# Fitting an antibody to a thioredoxin surface of mixed chemistry

This site asks a binder to cover exposed leucine, proline and phenylalanine side chains while also satisfying the histidines, arginines and glutamates beside them. Burying the apolar groups pays, but burying a polar group without a partner costs. The target is a thiol-disulfide isomerase of the thioredoxin family from Alcaligenaceae, and the binder is an antibody Fv.

Target sequence: MPVYTPVSAPAATLAAADAPPSLVVCYCAEWCGTCREYLPPFEALSARHPEYRFAWVDIEEHPELLGDEDVENFPTVLVVREGTPLFYGTLLPHIGHLERLLQAGTPMQSGQPLPDIDALVRSLPAPQDLAGA

Starting design: VH: EVQLVESGGVVVQPGGSLRLSCAASGFTVNSPFKSWVRQAPGKGLEWVSLITPDSSFKYYADSVKGRFTISRDNSKNSLYLQMSSLRAEDTALYYCASDYYFEEEQLFGYERVWGKGTTVTVSS VL: DIQMTQSPSSLSASVGDRVTITCQASQVIYFFLNWYQQKPGKAPKLLIYDADILETGVPSRFSGSGSGTDFTFTISSLQPEDIATYYCQQLSSRSLTFGPGTKVDIK

Computed backbone of the complex, before any changes:
């Protein structure tokens, strides 16, 4: 349940999903103090929700992973459950709001452009699902 | 036991300027977002402005945008509202509001802690 | 800014009655809505947050429901101390808009 960061060279098997992706993505910038303070509760949330893959995208390091619209306010979060987008937008940095969004099953109704989910999935390292333990 | 105490409300002429202050006591180093909310006599609550803990983002109601500036000084645990180009419709009781400190899970909270307010009257 | 409406603007009811207040947002706000009580001469008090979660120390006769654009606040059995004005507040955007309020009186 780690928080993933994008890599420039895709790991092997990253796009070999048998099921539609479930993602929680936070778009932030290193210079933003609110982002730095949001990361620890975001990481704690990832530990509580192993049904999702959590990712942290620095928008200056990975501008290619944004949608057609610039991210102008932080944190900006994308939630996808089993291939269905549930939320995309700026949140108050109140982690309880994000946690409740993860539990909702209602698809988002906005026609708002989304980031390229397939490109994001291809940029995330594959989980180590065969590690002995 | 966070307490909020507003000050600086006076009678001022239209077009004038005024700075409101809000002092927090019982504070911690990591305070949540803070806001200003006003209530005109006999009217409902109107949200005015919000500032993030590190002042990275400041937000304003459309009715005050360009005339009011929110700021905070975390070393003094204080919140400010600089008002300019005041109008009669700015006459109100001004509250500052905040939440309790919560470790690590909440940078923002709800308006759980309110002061008693400070009255601004804009009158000729 | 997101516009909020409330219905009714005022009501009178007897002690023990069920009271229902509605709130509507001009756009989808998911569950990002709080309810406040304000008694005359007092600062507002948070009663319900995130549409349906009861604040600690608030009596269980108060409840909230709804999501999206339509929200309901209920007092299951009105008490004399519930005379107040009740406000919804959206927290979906960076503006934290209040509804216009509903005044509740005992007849």

All structures and binding outcomes here are computed predictions, with no experimental measurement behind them. Numbering runs sequentially along each chain rather than by an antibody scheme. Binder residues carry VH or VL, and unprefixed residues are the target's. Each candidate is made from the parent, the best design so far.

At the start, CDR-H2 lies against Cys32, Gly33 and Thr34, and CDR-H3 covers the loop around Pro93 and His94. CDR-L1 and CDR-L2 meet the helix carrying His97, Arg100 and Leu101.

## 1. VH Tyr59 and VL Phe31

The first candidate has serine in place of VH Tyr59, which only grazes Asn73, and leucine in place of VL Phe31, which lies against His97, Arg100 and Leu101. The modelled interface improves, and this becomes the parent.

VH Ser59 makes no lasting contact, while VL Leu31 meets Arg100 and Met108. The Fv shifts, giving up hydrogen bonds to Thr34 and gaining others to Glu37 through VH Thr52 and VH Asp54. The new seating may explain the gain, but neither mutation can take the credit alone.

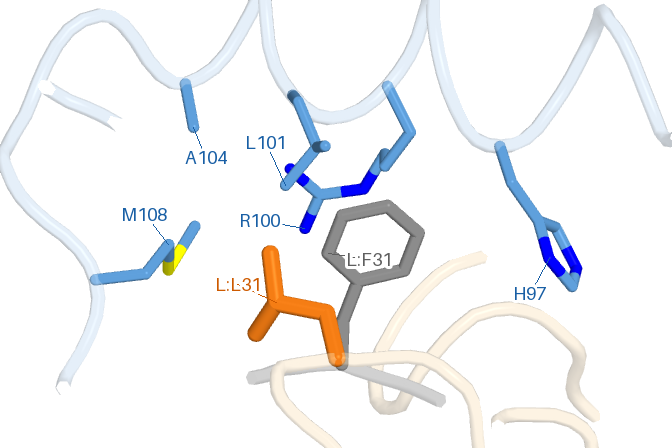
Leucine (orange) in place of VL Phe31 (gray), with target residues including His97, Arg100, Leu101 and Met108 in blue. Each close-up shows one of several predicted models, with close polar atoms joined by dashes; the discussion ignores those that don't recur across predictions.

## 2. VH Thr52 and Tyr101

Aspartate goes in place of both VH Thr52, which hydrogen-bonds to Glu37, and VH Tyr101, which has no consistent contact. The candidate is expected to be a much weaker binder.

VH Asp52 sets a carboxylate beside Glu37, and in the shifted pose VH Asp54 loses that glutamate. Repulsion is a plausible cause, although VH Asp101, with no steady partner, may contribute.

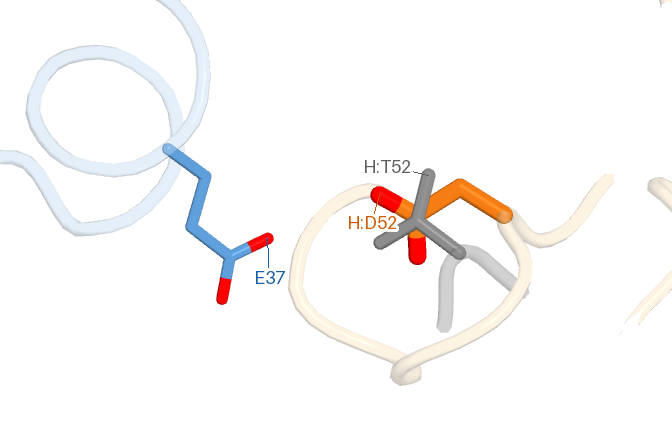
Aspartate in place of VH Thr52, beside Glu37.

## 3. VH Leu107

Here glutamine stands in place of VH Leu107, a CDR-H3 residue resting on Glu37. The modelled interface improves, and the mutation is carried forward.

The glutamine has no stable contact itself. Elsewhere, VH Leu50 reaches Leu92, VH Tyr101 meets His94, and VH Glu103 forms a salt bridge with Arg48. The benefit seems indirect: taking an apolar group away from a carboxylate may let the loop settle differently.

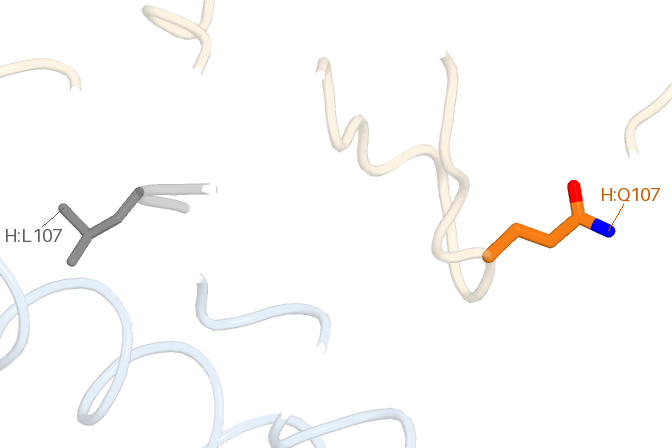
Glutamine in place of VH Leu107, with the old binder laid onto the new pose and no target residue near enough to draw.

## 4. VH Phe33 and Tyr101

This candidate carries leucine in place of VH Phe33, which covers Pro93 and His94, and aspartate in place of VH Tyr101, also on His94. Predicted binding is far weaker.

No reliable pose emerges, so there are no new contacts to read. Removing both rings from around His94 could be responsible, as could the added charge.

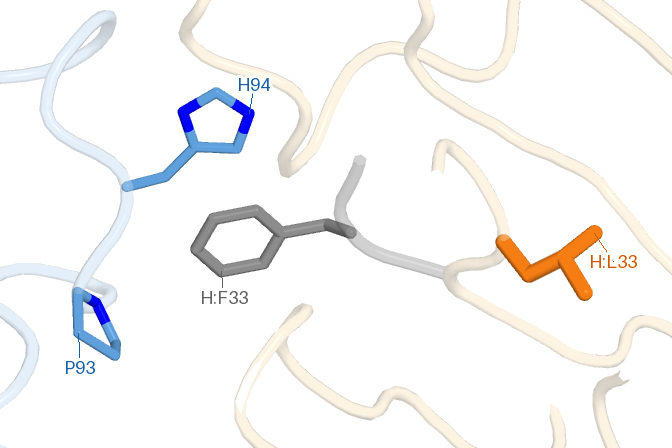
Leucine in place of VH Phe33, laid onto the parent's pose near Pro93 and His94.

## 5. VL Leu31 and Leu91

Phenylalanine returns in place of VL Leu31, which touches Arg100 and Met108, with isoleucine in place of VL Leu91, which brushes Leu92 and His97. The modelled interface deteriorates sharply.

VL Phe31 keeps Arg100 but trades Met108 for Leu101, and VL Ile91 leans on His97. VH Ser56 gains a hydrogen bond to Thr34, while VH Leu50 leaves Leu92. These modest changes do not clearly explain so large a loss.

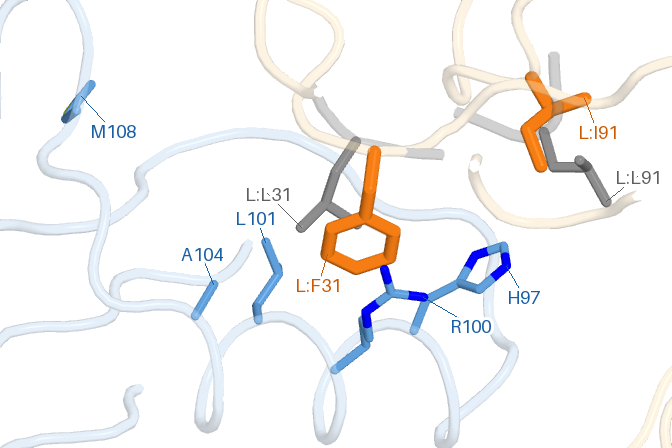
Phenylalanine in place of VL Leu31 and isoleucine in place of VL Leu91, with His97, Arg100, Leu101 and Met108.

## 6. VH Phe108 and VL Leu31

Tyrosine in place of VH Phe108, which sits on Gly96 and Glu99, accompanies phenylalanine in place of VL Leu31, the neighbour of Arg100 and Met108. A much weaker binder is expected.

VH Tyr108 retains only Gly96, VL Phe31 meets Arg100 and Leu101, and VH Leu50 again leaves Leu92. The new hydroxyl finds no target partner in this pose, which may be part of the cost.

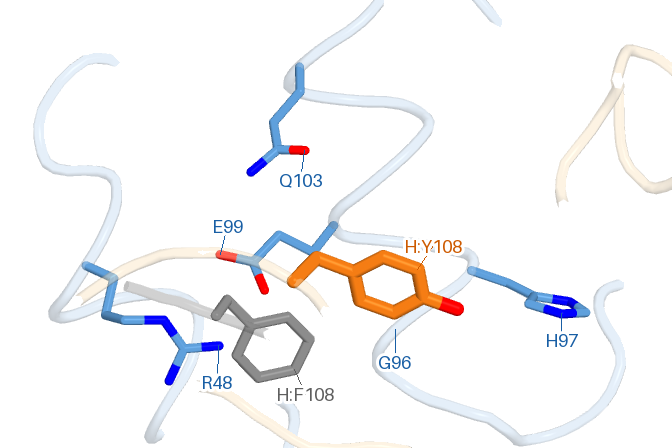
Tyrosine in place of VH Phe108, with Arg48, Gly96, His97 and Glu99.

## 7. VH Ser55, Phe57 and Tyr101, and VL Ile53

CDR-H2 takes tyrosine in place of VH Ser55, which skims Glu37, and proline in place of VH Phe57, which covers Leu92 and Pro93. With them come phenylalanine in place of VH Tyr101, on His94, and leucine in place of VL Ile53, on Arg100. Predicted binding is about the same, and the parent stays.

VH Tyr55 reaches Cys32 and Thr34, VH Phe101 moves to Pro41 and Ile95, and VL Leu53 remains on Arg100. VH Pro57 has no lasting contact. Gains and losses probably cancel.

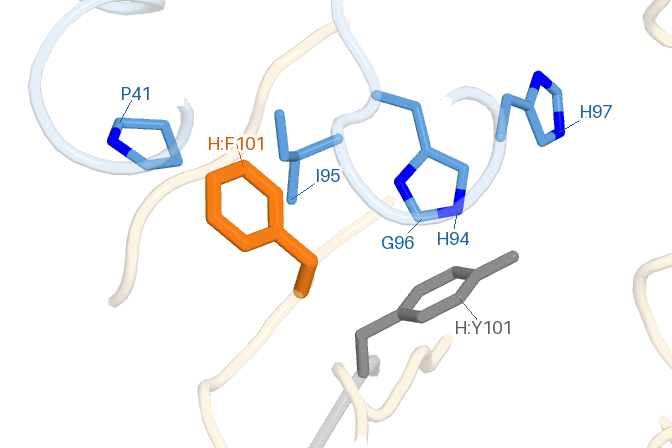
Phenylalanine in place of VH Tyr101, with Pro41, His94 and Ile95.

## 8. VH Tyr101

The only mutation is isoleucine in place of VH Tyr101, which rests against His94. The modelled interface holds roughly level, so the parent is retained.

Isoleucine touches the same histidine, although VL Tyr30 loses Met108. In this pose, apolar bulk appears sufficient, without a ring or hydroxyl.

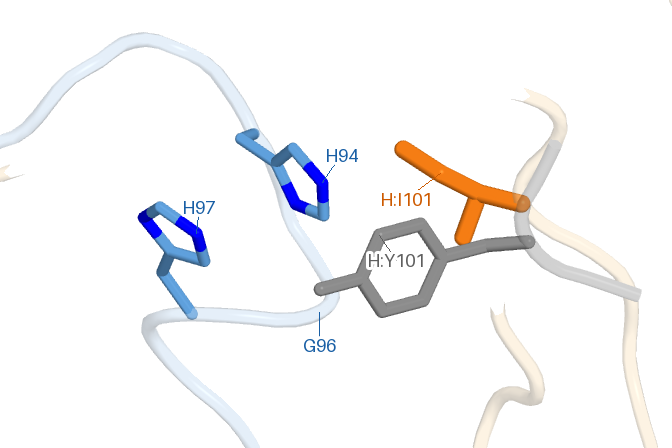
Isoleucine in place of VH Tyr101, with His94, Gly96 and His97.

## 9. VL Leu31 and Asp52

Asparagine goes in place of VL Leu31, which contacts Arg100 and Met108, and proline in place of VL Asp52, the salt-bridge partner of Arg100. This is expected to be a far weaker binder.

The Fv cannot be placed with confidence. Arg100 plausibly loses both its countercharge and some apolar cover, and proline may also distort CDR-L2.

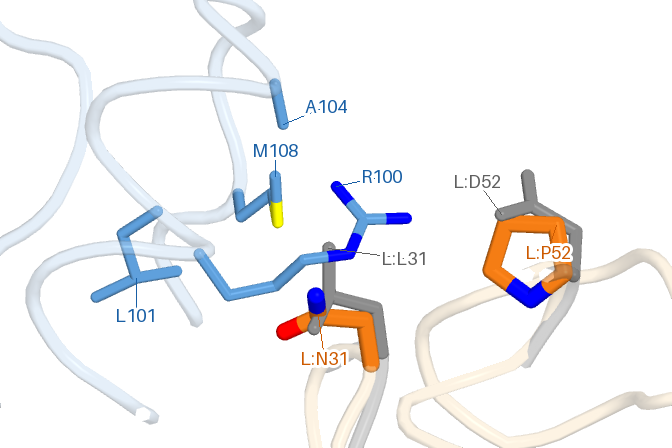
Asparagine in place of VL Leu31 and proline in place of VL Asp52, laid onto the parent's pose near Arg100, Leu101 and Met108.

## 10. VH Tyr101 and VL Ile53, Ser93 and Leu96

This candidate has threonine in place of VH Tyr101, on His94, and arginine in place of VL Ile53, on Arg100. It adds tryptophan in place of VL Ser93, which grazes Leu92, and tyrosine in place of VL Leu96, which lies against that same leucine. The modelled interface deteriorates greatly.

The pose is too uncertain to interpret. A positive charge near Arg100 and crowding by two large rings at Leu92 are both possible causes.

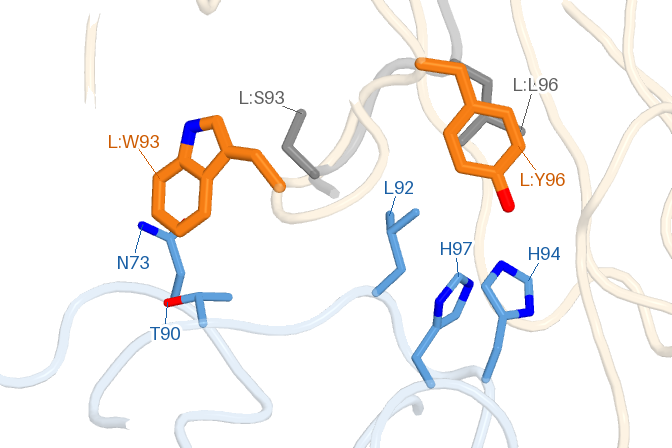
Tryptophan in place of VL Ser93 and tyrosine in place of VL Leu96, with Asn73, Thr90, Leu92, His94 and His97.

## 11. VH Phe33, Asp54 and Glu103, and VL Asp50

Leucine stands in place of VH Phe33, on Pro93 and His94, and histidine in place of VH Asp54, which makes a backbone hydrogen bond with Glu37 despite their like charges. Valine goes in place of VH Glu103, the partner of Arg48, and tyrosine in place of VL Asp50, which has a backbone hydrogen bond with Arg100. Much weaker binding is predicted.

No dependable pose results. The mutations disturb contacts across the whole site, so the loss cannot be assigned to any one.

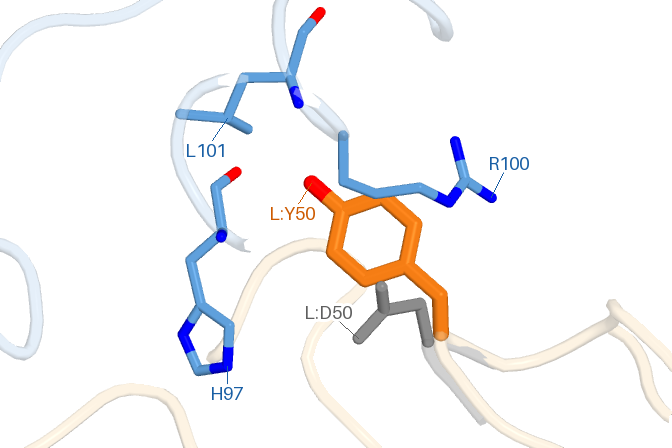
Tyrosine in place of VL Asp50, laid onto the parent's pose near His97, Arg100 and Leu101.

## 12. VH Ser56 and Tyr101

Aspartate appears in place of VH Ser56, which touches Gly33 and hydrogen-bonds with Thr34 and Glu37, and in place of VH Tyr101, on His94. The modelled interface deteriorates severely.

The placement is again uncertain, though repulsion between VH Asp56 and Glu37 would be unsurprising. Every candidate with VH Asp101 fares poorly, but always alongside another mutation.

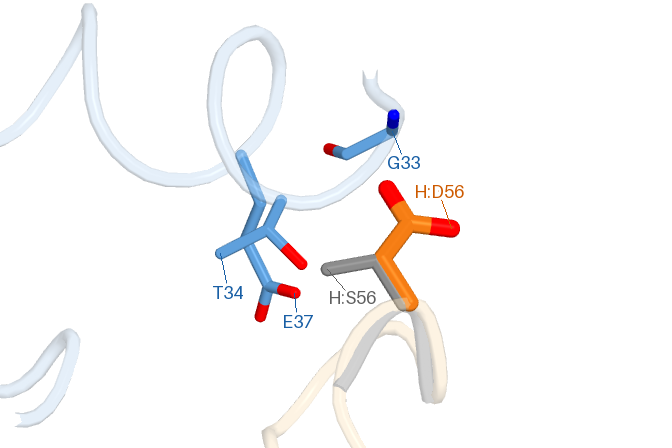
Aspartate in place of VH Ser56, laid onto the parent's pose near Gly33, Thr34 and Glu37.

## 13. VL Leu31

Phenylalanine in place of VL Leu31, which meets Arg100 and Met108, now comes alone. The candidate is expected to be a weaker binder.

The ring again exchanges Met108 for Leu101, so leucine seems to suit this parent's pose better. The loss is smaller than in candidates 5 and 6, suggesting that VL Ile91 and VH Tyr108 each add a cost in those combinations.

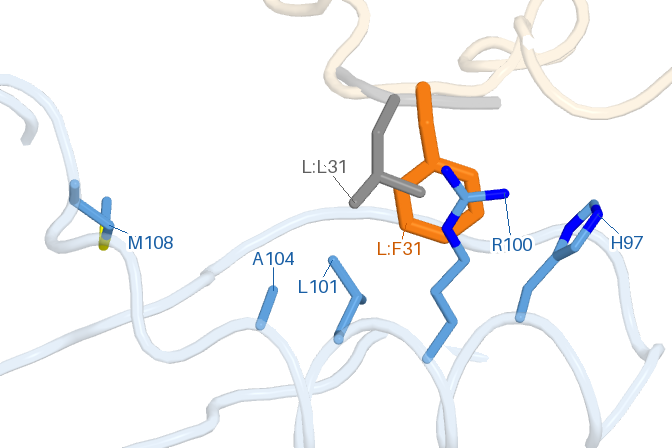
Phenylalanine in place of VL Leu31, with His97, Arg100, Leu101 and Met108.

## 14. VH Phe57 and Phe108, and VL Leu31 and Arg94

Glutamine goes in place of VH Phe57, on Leu92 and Pro93, and tyrosine in place of VH Phe108, on Gly96 and Glu99. They join phenylalanine in place of VL Leu31, on Arg100 and Met108, and tyrosine in place of VL Arg94, which just reaches Asn73, Phe74 and Leu92. The modelled interface improves, and all four mutations are kept.

The pose shifts. VL Tyr94 spreads over Asn73, Thr90, Leu92 and Pro93, and both it and VH Gln57 hydrogen-bond to the backbone of Phe74. VH Gln57 also bonds to Thr34. VH Tyr108 lies along His94, Ile95 and Gly96 and hydrogen-bonds to Arg48 and Glu99, while VH Glu103 loses its salt bridge. VL Phe31 covers His97, Arg100 and Leu101.

The pair from candidate 6 thus fares differently in new company. VH Gln57, VL Tyr94 or both probably favor a seating in which the hydroxyl of VH Tyr108 finds partners and VL Phe31 reaches His97.

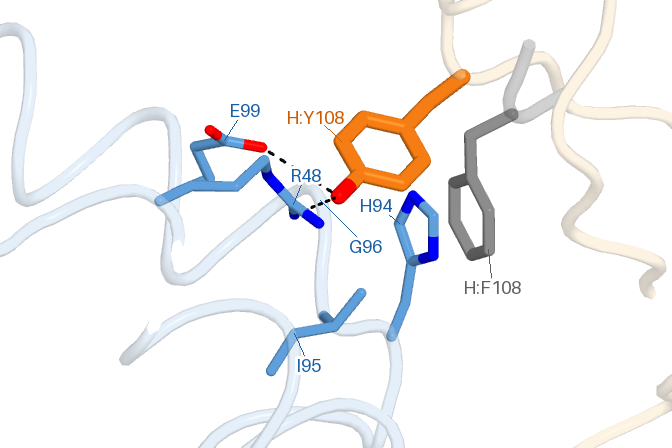
Tyrosine in place of VH Phe108, with the old binder laid onto the new pose near Arg48, His94, Ile95, Gly96 and Glu99.

## The resulting design

Candidate 14 is the best overall and is expected to be a much stronger binder than the start. It carries VH Gln57, VH Ser59, VH Gln107, VH Tyr108 and VL Tyr94, with the original VL Phe31 restored, and its interface is predicted with confidence.

Final design: VH: EVQLVESGGVVVQPGGSLRLSCAASGFTVNSPFKSWVRQAPGKGLEWVSLITPDSSQKSYADSVKGRFTISRDNSKNSLYLQMSSLRAEDTALYYCASDYYFEEEQQYGYERVWGKGTTVTVSS VL: DIQMTQSPSSLSASVGDRVTITCQASQVIYFFLNWYQQKPGKAPKLLIYDADILETGVPSRFSGSGSGTDFTFTISSLQPEDIATYYCQQLSSYSLTFGPGTKVDIK

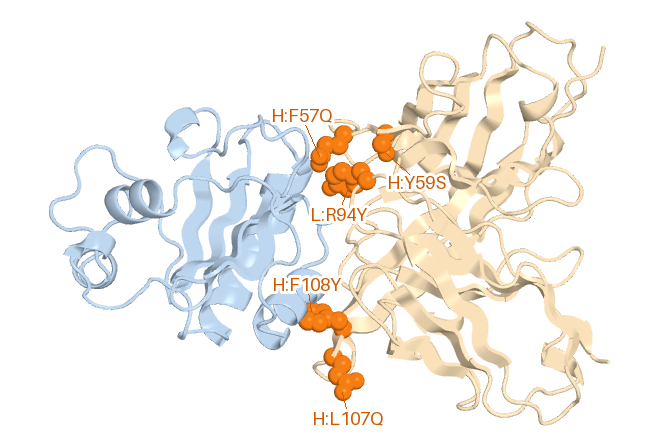
The final complex, with the target pale blue, the binder pale orange and side chains that differ from the start as orange spheres.

## What this target wants

The predictions favor apolar and aromatic cover from Leu91 to Leu101. VH Pro32, VH Phe33, VL Leu91 and VL Tyr94 surround Leu92 and Pro93. VH Tyr101 covers His94 and His97, and isoleucine serves about equally at that position in an earlier pose. VL Tyr30, VL Phe31 and VL Phe32 gather around Leu101, although the choice between phenylalanine and leucine at VL position 31 appears to depend on the pose.

Around this patch, the favored side chains are polar and paired: VL Asp50 with His97, VL Asp52 with Arg100, VH Asp54 with the Gly33 backbone, and VH Gln57 with Thr34 and the Phe74 backbone. VH Tyr108 and VL Tyr94 supply both packing and hydrogen bonds, though they are supported only as part of a combination.

On the evidence of combined mutations, the predictions disfavor new carboxylates near Glu37 or at VH position 101, removing the acidic partners of Arg100, and shrinking VH Phe33. They also favor glutamine over leucine at VH position 107, even though the glutamine holds no steady contact with the target.